User: A lysine on a target helix lies against my nanobody's CDR1, hydrogen-bonding to its backbone. The target is a TIGR02444 family protein from a Pseudomonadota bacterium.

Target sequence: MNELPAHPFWGWSLEIYGRPGVEETLLDLQDRLGLDVNLLLFACWTGATGRGRLAGGEWTRLIDGTADWRANVVEPLRAIRRHLKDLGDKPGATALYETIKALELEAEHAAQLAIACMATDIGESDVAAAIQIADASANLEGCIAAAGLSLSDGDRALLISLARGCCGCPQA

Starting nanobody: QVQLQESGGGLVQPGGSLRLSCAASGDVLDIFFMGWYRQSPGKQRELVATILFSGSKYHVYSVKGRFTISRENAKNAWYLQMNSLKPEDTGVYYCHAYLERPGPSWGQGTQVTVSS

In silico complex, binder last:
Amino acid sequence: MNELPAHPFWGWSLEIYGRPGVEETLLDLQDRLGLDVNLLLFACWTGATGRGRLAGGEWTRLIDGTADWRANVVEPLRAIRRHLKDLGDKPGATALYETIKALELEAEHAAQLAIACMATDIGESDVAAAIQIADASANLEGCIAAAGLSLSDGDRALLISLARGCCGCPQA
Amino acid sequence: QVQLQESGGGLVQPGGSLRLSCAASGDVLDIFFMGWYRQSPGKQRELVATILFSGSKYHVYSVKGRFTISRENAKNAWYLQMNSLKPEDTGVYYCHAYLERPGPSWGQGTQVTVSS
């Protein structure tokens, strides 16, 4: 039985996450730059589905509107889970670790639902893969800029690679 | 680190069924979710289905209603039940585990061939 609601953004995220290089790049950006993987995925999703580009003010609104949930629900659950892993021998630690891990996943899913709800009626359209990639790349840069970060040339190359991985597969 | 081993592939006629298994060993508590992916001849590897540790499931549209992902808690095993198989389902099927560290893990794959 499916205990979580299906959602176009969430389902798309699950499909994309296993593509070559996508998971690794998202984790690198999260770990090195403190970026929210769900916002990075949303930036790619809007480009990949033909929804175009969001303005920088819209990225600021999405970041601000999800910051409390990330800081006060997702990240504390992650910290508890990681600490429980370190306590491995303590009686009950494994069972509690597994319970907290499940709650963390549900909190991440809820974060995605919030992003999708805040980013109002965005219509899908069928556009060429080159346009999808360009739009996803622009959205990634807009999101990162709204988070107050400057990109190195190496980081810009990573974003283009991520956008290509999240959009259609053009012929090599 | 986690090691994954797929089994259960084979040759089957259209309309037939197969059950793929993925056995996990090593640091299995690190697994957040599992996916089944497939790679058809001449194509990129694509998601087929995923199951979160919470039990939540997702199946791509092309297999929805025909394939079912499941987990057997006691055995650290995951399954893909494939019914009503079609020639376009032919490919190598991989199980994939998402781990926070050291990163994702993949099995070596099991061949599924659907032909008359």
């Amino acid at each position: 039985m499916n205990e979580l609601p299906a959602h176009p953004f969430w389902g798309w995220s699950l499909e994309i996450y296993g593509r070559p290089g996508v998971e690794e790049t998202l984790l690198d950006l999260q770990d090195r730059l403190g970026l929210d993987v769900n916002l990075l995925l949303f930036a790619c999703w809007t480009g990949a589905t033909g929804r175009g580009r969001l303005a920088g003010g819209e990225w600021t609104r999405l970041i601000d509107g999800t910051a409390d949930w990330r800081a006060n629900v997702v990240e504390p659950l992650r910290a508890i889970r990681r600490h429980l892993k370190d306590l491995g021998d303590k009686p009950g630690a494994t069972a509690l670790y597994e319970t907290i891990k499940a709650l963390e996943l549900e909190a991440e899913h809820a974060a995605q639902l919030a992003i999708a709800c805040m980013a109002t009626d965005i219509g899908e359209s069928d556009v060429a893969a080159a346009i999808q990639i360009a739009d996803a790349s622009a959205n990634l840069e807009g999101c990162i800029a709204a988070a107050g970060l400057s990109l190195s040339d190496g980081d810009r190359a990573l974003l283009i690679s991520l956008a290509r991985g999240c959009c259609g597969c053009p012929q090599a | 680190q986690v090691q994954l081993q797929e089994s259960g592939g084979g040759l089957v006629q259209p309309g037939g069924s197969l059950r793929l298994s993925c056995a996990a060993s090593g640091d299995v508590l690190d697994i957040f979710f599992m996916g089944w992916y497939r790679q058809s001849p001449g194509k990129q590897r694509e998601l087929v289905a995923t199951i979160l540790f919470s039990g939540s499931k997702y199946h791509v549209y092309s297999v929805k209603g025909r394939f079912t992902i499941s987990r057997e808690n006691a055995k650290n095993a995951w399954y893909l039940q494939m019914n009503s198989l079609k020639p376009e389902d032919t490919g190598v099927y991989y199980c994939h585990a998402y781990l926070e560290r050291p990163g994702p893990s993949w099995g070596q794959g099991t061949q599924v061939t659907v032909s008359s």

Advisor: That is target Lys101, numbering each chain sequentially rather than by an antibody scheme. All structures here are computed, and every verdict on binding comes from those models, not from measurement. Each variant is compared with the parent, the best design so far.

User: Should I prioritize Leu29→Thr + Asp30→Val in the nanobody?

Advisor: No, predicted binding falls sharply. In the parent's CDR1, Leu29 rests against target Thr94, Tyr97 and Glu98, while Asp30 pairs with target Lys85. Losing hydrophobic reach and negative charge could matter, but the variant cannot be placed reliably.

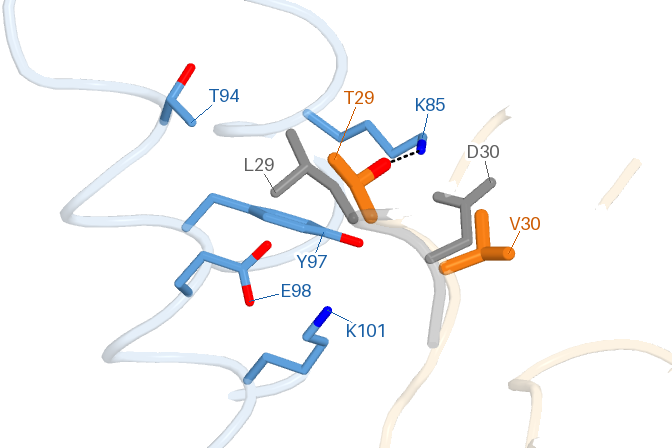
Leu29→Thr + Asp30→Val near target Lys85, Thr94 and Tyr97, with old side chains gray, new ones orange and target residues blue. Dashes in these pictures mark polar contacts in a single prediction; the discussion ignores those that don't recur across predictions.

User: Suppose Phe53→Val + Glu100→Asp + Pro104→Asn were present. Would it bind more poorly?

Advisor: No, better in the prediction, and this becomes the parent. In CDR2, Val53 keeps target Lys101 and trades Glu98 for Ala102. In CDR3, Asp100 retains the salt bridges to target Arg81 and Arg82, and Asn104's amide hydrogen-bonds to the target's Tyr17 backbone, which proline cannot do. Any of them could be responsible.

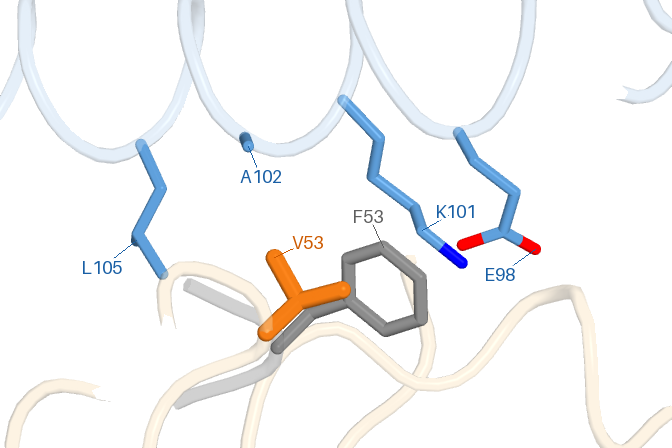
Phe53→Val beside target Glu98, Lys101 and Ala102.

User: Is binding better after Asp30→Glu + Val53→Tyr + Gly55→Leu?

Advisor: It's predicted to be much worse. Glu30 still pairs with target Lys85 but loses Asp30's hydrogen bond to Tyr97. Tyr53 leaves target Lys101, and although Leu55 reaches target Met1 and Glu106, binder Tyr58 loses target Gly11 and Leu14. The added bulk may unseat CDR2.

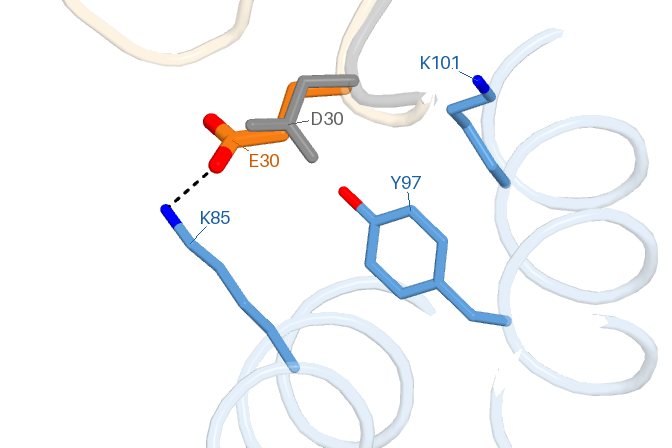
Asp30→Glu with target Lys85, Tyr97 and Lys101.

User: Does Phe32→Leu + Leu52→Ile deserve priority?

Advisor: No, expected binding drops steeply. In CDR1, Leu32 keeps target Lys101 and Leu105 but misses Arg81 and Glu104, suggesting that the ring's breadth matters. Ile52 in CDR2 exchanges target Leu4 for Trp10 and Leu14, and may share the blame.

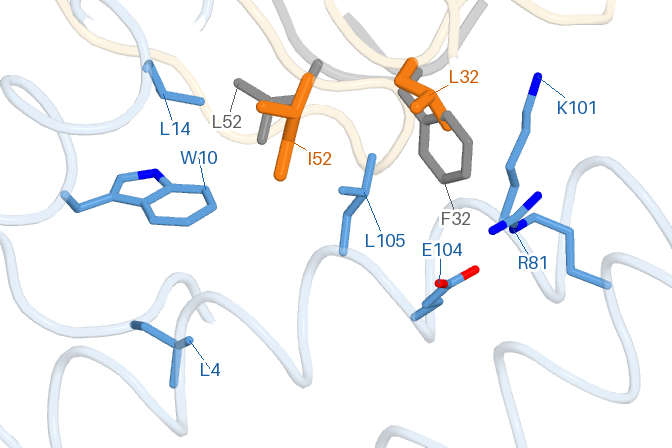
Phe32→Leu + Leu52→Ile among target Trp10, Leu14, Arg81 and Leu105.

User: Would Phe32→Thr + Gly103→Ser + Asn104→Ser make a poorer binder?

Advisor: Yes, a far poorer one by prediction. No dependable pose emerges, so the cause is uncertain. Small, polar threonine probably cannot cover the ring's patch between target Arg81 and Leu105, though the CDR3 changes near target Tyr17 and Glu23 could also contribute.

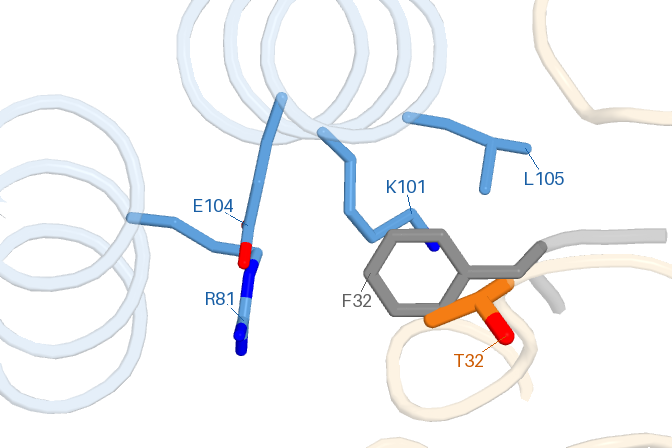
Phe32→Thr beside target Arg81, Lys101, Glu104 and Leu105.

User: Does binding improve with Ser56→Gly + Tyr98→Ala?

Advisor: No, modelled binding is worse. Gly56 gives up target Leu4, and Ala98 in CDR3 no longer reaches target Tyr17 or Glu23. Trimming these side chains likely leaves that surface uncovered.

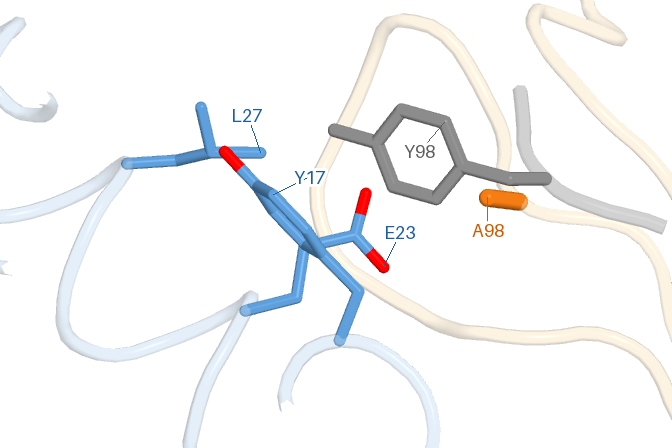
Tyr98→Ala facing target Tyr17, Glu23 and Leu27.

User: Should Phe32→Trp + Ser54→Thr be high on my list?

Advisor: Yes, predicted binding rises, making this the parent. Trp32 spreads a larger ring over the same target residues: Arg81, Lys101, Glu104 and Leu105. Where Ser54 only grazes target Ala102, Thr54 nestles against Ala102, Leu105 and Glu106. Both plausibly bury more nonpolar surface.

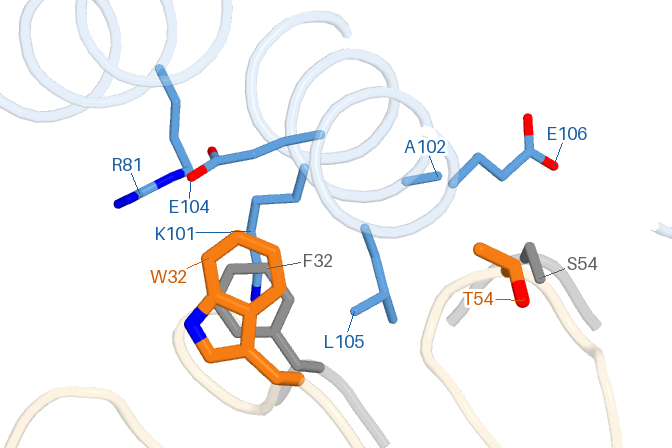
Phe32→Trp + Ser54→Thr along target Arg81, Lys101, Ala102 and Leu105.

User: Suppose I add Ile31→Met + Tyr98→Leu + Arg101→Glu. Does binding suffer?

Advisor: No, it's expected to improve, and this is the new parent. Met31 preserves the backbone hydrogen bond to target Lys101. Leu98 keeps target Tyr17 while releasing Glu23. Binder Arg101 has no lasting partner, whereas Glu101 touches target Leu27 and forms a salt bridge with Arg82. The charge reversal may help despite nearby target Asp31, but it is not tested alone.

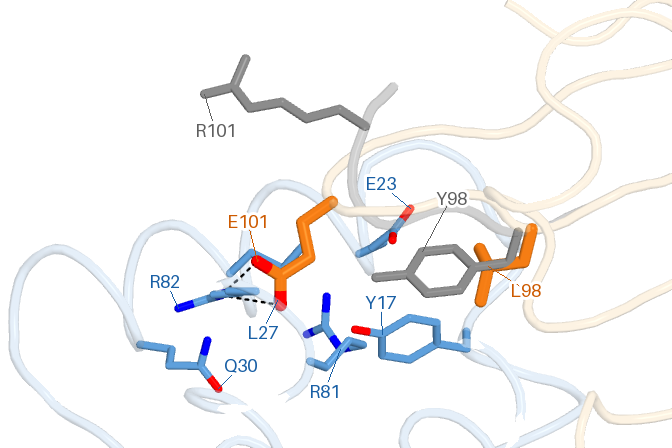
Tyr98→Leu + Arg101→Glu near target Tyr17, Leu27 and Arg82.

User: Is binding better after Leu52→Phe + Glu101→Gly, or not?

Advisor: Not. It's far worse in the model. Phe52 meets the same target residues as this parent's leucine, Trp10, Leu14 and Leu105, but binder Phe33 loses Leu105, perhaps through crowding. Gly101 forfeits the salt bridge to target Arg82.

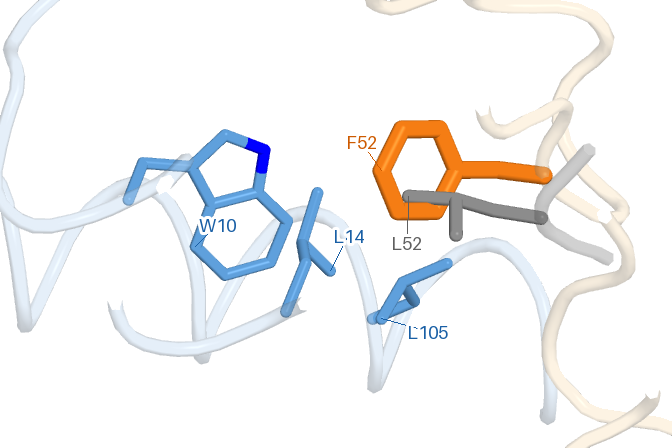
Leu52→Phe against target Trp10, Leu14 and Leu105.

User: Should I prioritize Met31→Ile + Val53→Phe + Pro102→Arg?

Advisor: No, computed binding falls a long way. Ile31 keeps the backbone bond, and Arg102 finds no stable partner. Phe53 adds target Ala102, but binder Leu52 loses target Trp10 and binder Thr54 loses target Leu105. A ring here may displace its neighbors.

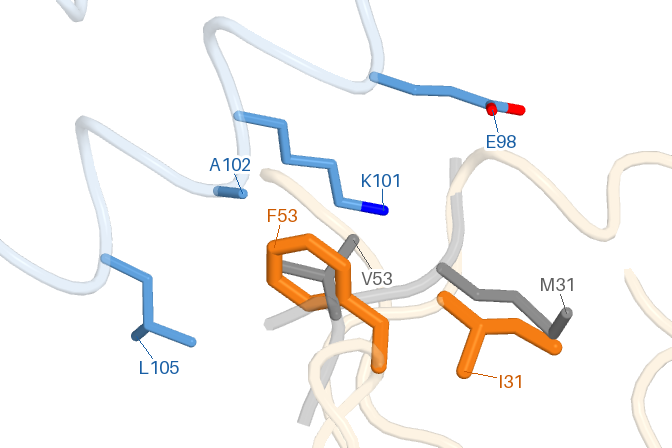
Val53→Phe + Met31→Ile around target Lys101, Ala102 and Leu105.

User: With Phe33→His + Tyr58→Met, would the binder be poorer?

Advisor: Yes, much poorer, the prediction says. The more polar His33 in CDR1 only skims target Leu14 and Leu105, where phenylalanine sits snugly. Met58 in CDR2 keeps target Leu14 but loses Gly11 and Glu15, having no hydroxyl for tyrosine's hydrogen bond to that glutamate.

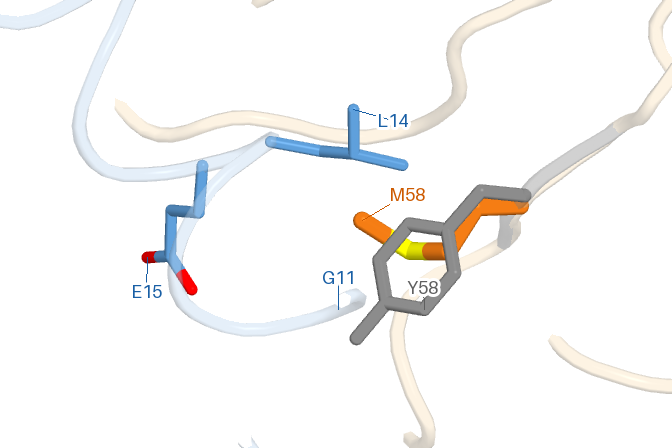
Tyr58→Met beside target Gly11, Leu14 and Glu15.

User: Is binding better with Val53→Pro + Asp100→Trp + Glu101→Trp?

Advisor: No, it's predicted to be far worse. The model cannot settle on a pose. The tryptophans remove carboxylates that, in this parent, pair with target Lys85 and Arg82 respectively, and proline may distort CDR2.

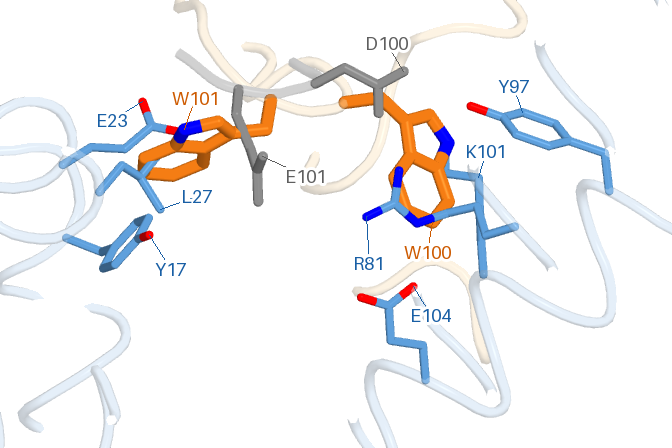
Asp100→Trp + Glu101→Trp laid onto the parent's pose, near target Leu27, Arg81 and Tyr97.

User: Is Tyr58→Leu + Leu98→Phe + Gly103→Arg worth making?

Advisor: No, expected binding is much lower. Phe98 adds target Glu23, and Arg103 replaces a backbone hydrogen bond to it with a salt bridge. Yet Leu58 retains only target Gly11, losing Leu14 and Glu15. That again suggests tyrosine is hard to replace here.

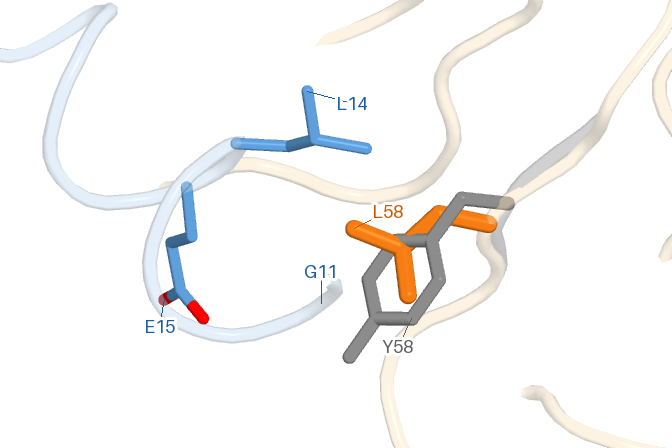
Tyr58→Leu with target Gly11, Leu14 and Glu15.

User: Suppose Leu29→Phe + Asp30→Gly + Thr54→Ser were present. Would binding weaken?

Advisor: Yes, greatly, as modelled. Phe29 keeps target Thr94 but loses Glu98 and the backbone bond to Lys101. Gly30 cannot pair with target Lys85, and Ser54, a methyl shorter, lets go of target Leu105 and Glu106. Each loss could contribute.

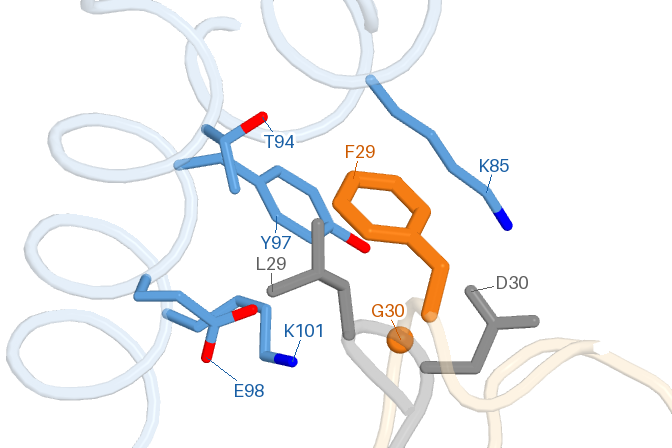
Leu29→Phe + Asp30→Gly near target Lys85, Thr94, Glu98 and Lys101.

User: Is binding better after Val53→Ile + Asn104→His?

Advisor: Not better; it's predicted to be about the same, so the parent stays. Ile53 keeps target Lys101 and swaps Leu105 for Ala102. His104 touches target Gly18 and hydrogen-bonds to Glu23, residues that Asn104 only brushes in this parent. Those additions bring no clear net gain.

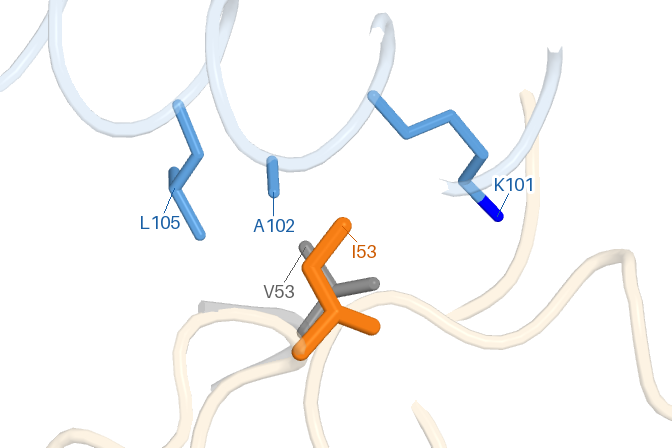
Val53→Ile beside target Lys101, Ala102 and Leu105.

User: Should I favor Val53→Ile + Thr54→Phe + Leu99→Thr?

Advisor: No, predicted binding drops heavily. There is no trustworthy pose to inspect. Since Ile53 is tolerated in the previous variant, suspicion falls on Phe54, perhaps too big for threonine's spot by target Ala102 and Leu105, or on Thr99, which replaces a CDR3 leucine that scarcely meets the target.

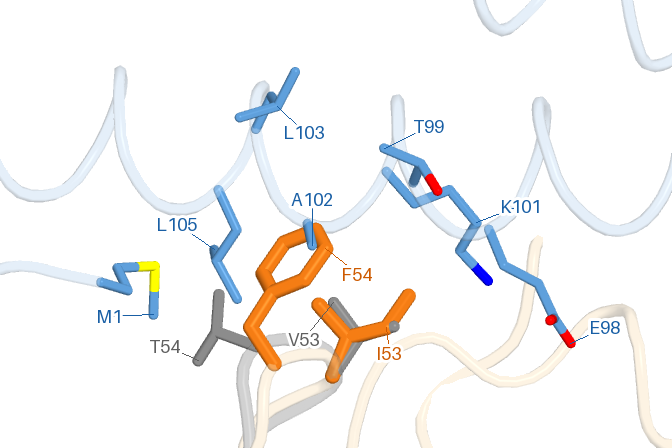
Thr54→Phe + Val53→Ile laid onto the parent's pose, by target Lys101, Ala102 and Leu105.

User: Which design comes out best, and what does this target want?

Advisor: The current parent, carrying Ile31→Met + Phe32→Trp + Phe53→Val + Ser54→Thr + Tyr98→Leu + Glu100→Asp + Arg101→Glu + Pro104→Asn. It is predicted to bind far better than the start, with a confidently modelled interface.

Final nanobody: QVQLQESGGGLVQPGGSLRLSCAASGDVLDMWFMGWYRQSPGKQRELVATILVTGSKYHVYSVKGRFTISRENAKNAWYLQMNSLKPEDTGVYYCHALLDEPGNSWGQGTQVTVSS

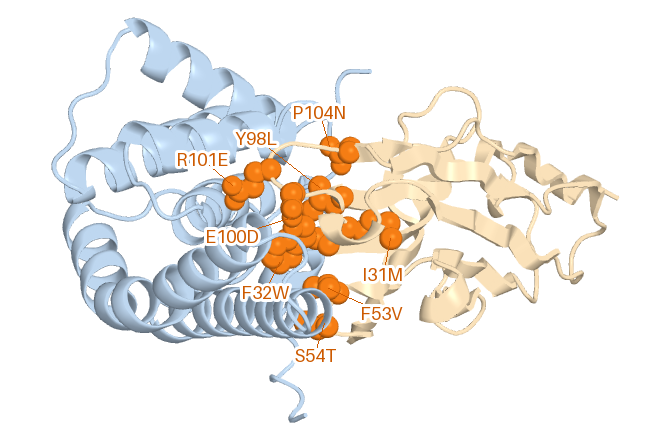
The whole final complex, with the target pale blue, the binder pale orange and side chains that differ from the start as orange spheres.

The predictions favor nonpolar cover for target Trp10, Leu14, Leu105 and the stalk of Lys101. On the binder, that means a broad aromatic at 32, Phe33, Leu52, a compact branched residue at 53 and Thr54. Leu29 and the CDR1 backbone hold target Lys101's helix, Tyr58 offers a ring and hydroxyl to target Leu14 and Glu15, and Leu98 covers target Tyr17. Acidic side chains at binder 30, 100 and 101 suit target Lys85 and Arg82.

Because the mutations come in groups, single-position preferences remain inferences. The predictions argue against shrinking binder 32, stripping 98 to alanine, replacing Tyr58, putting rings at 52 to 54, or removing those acidic side chains.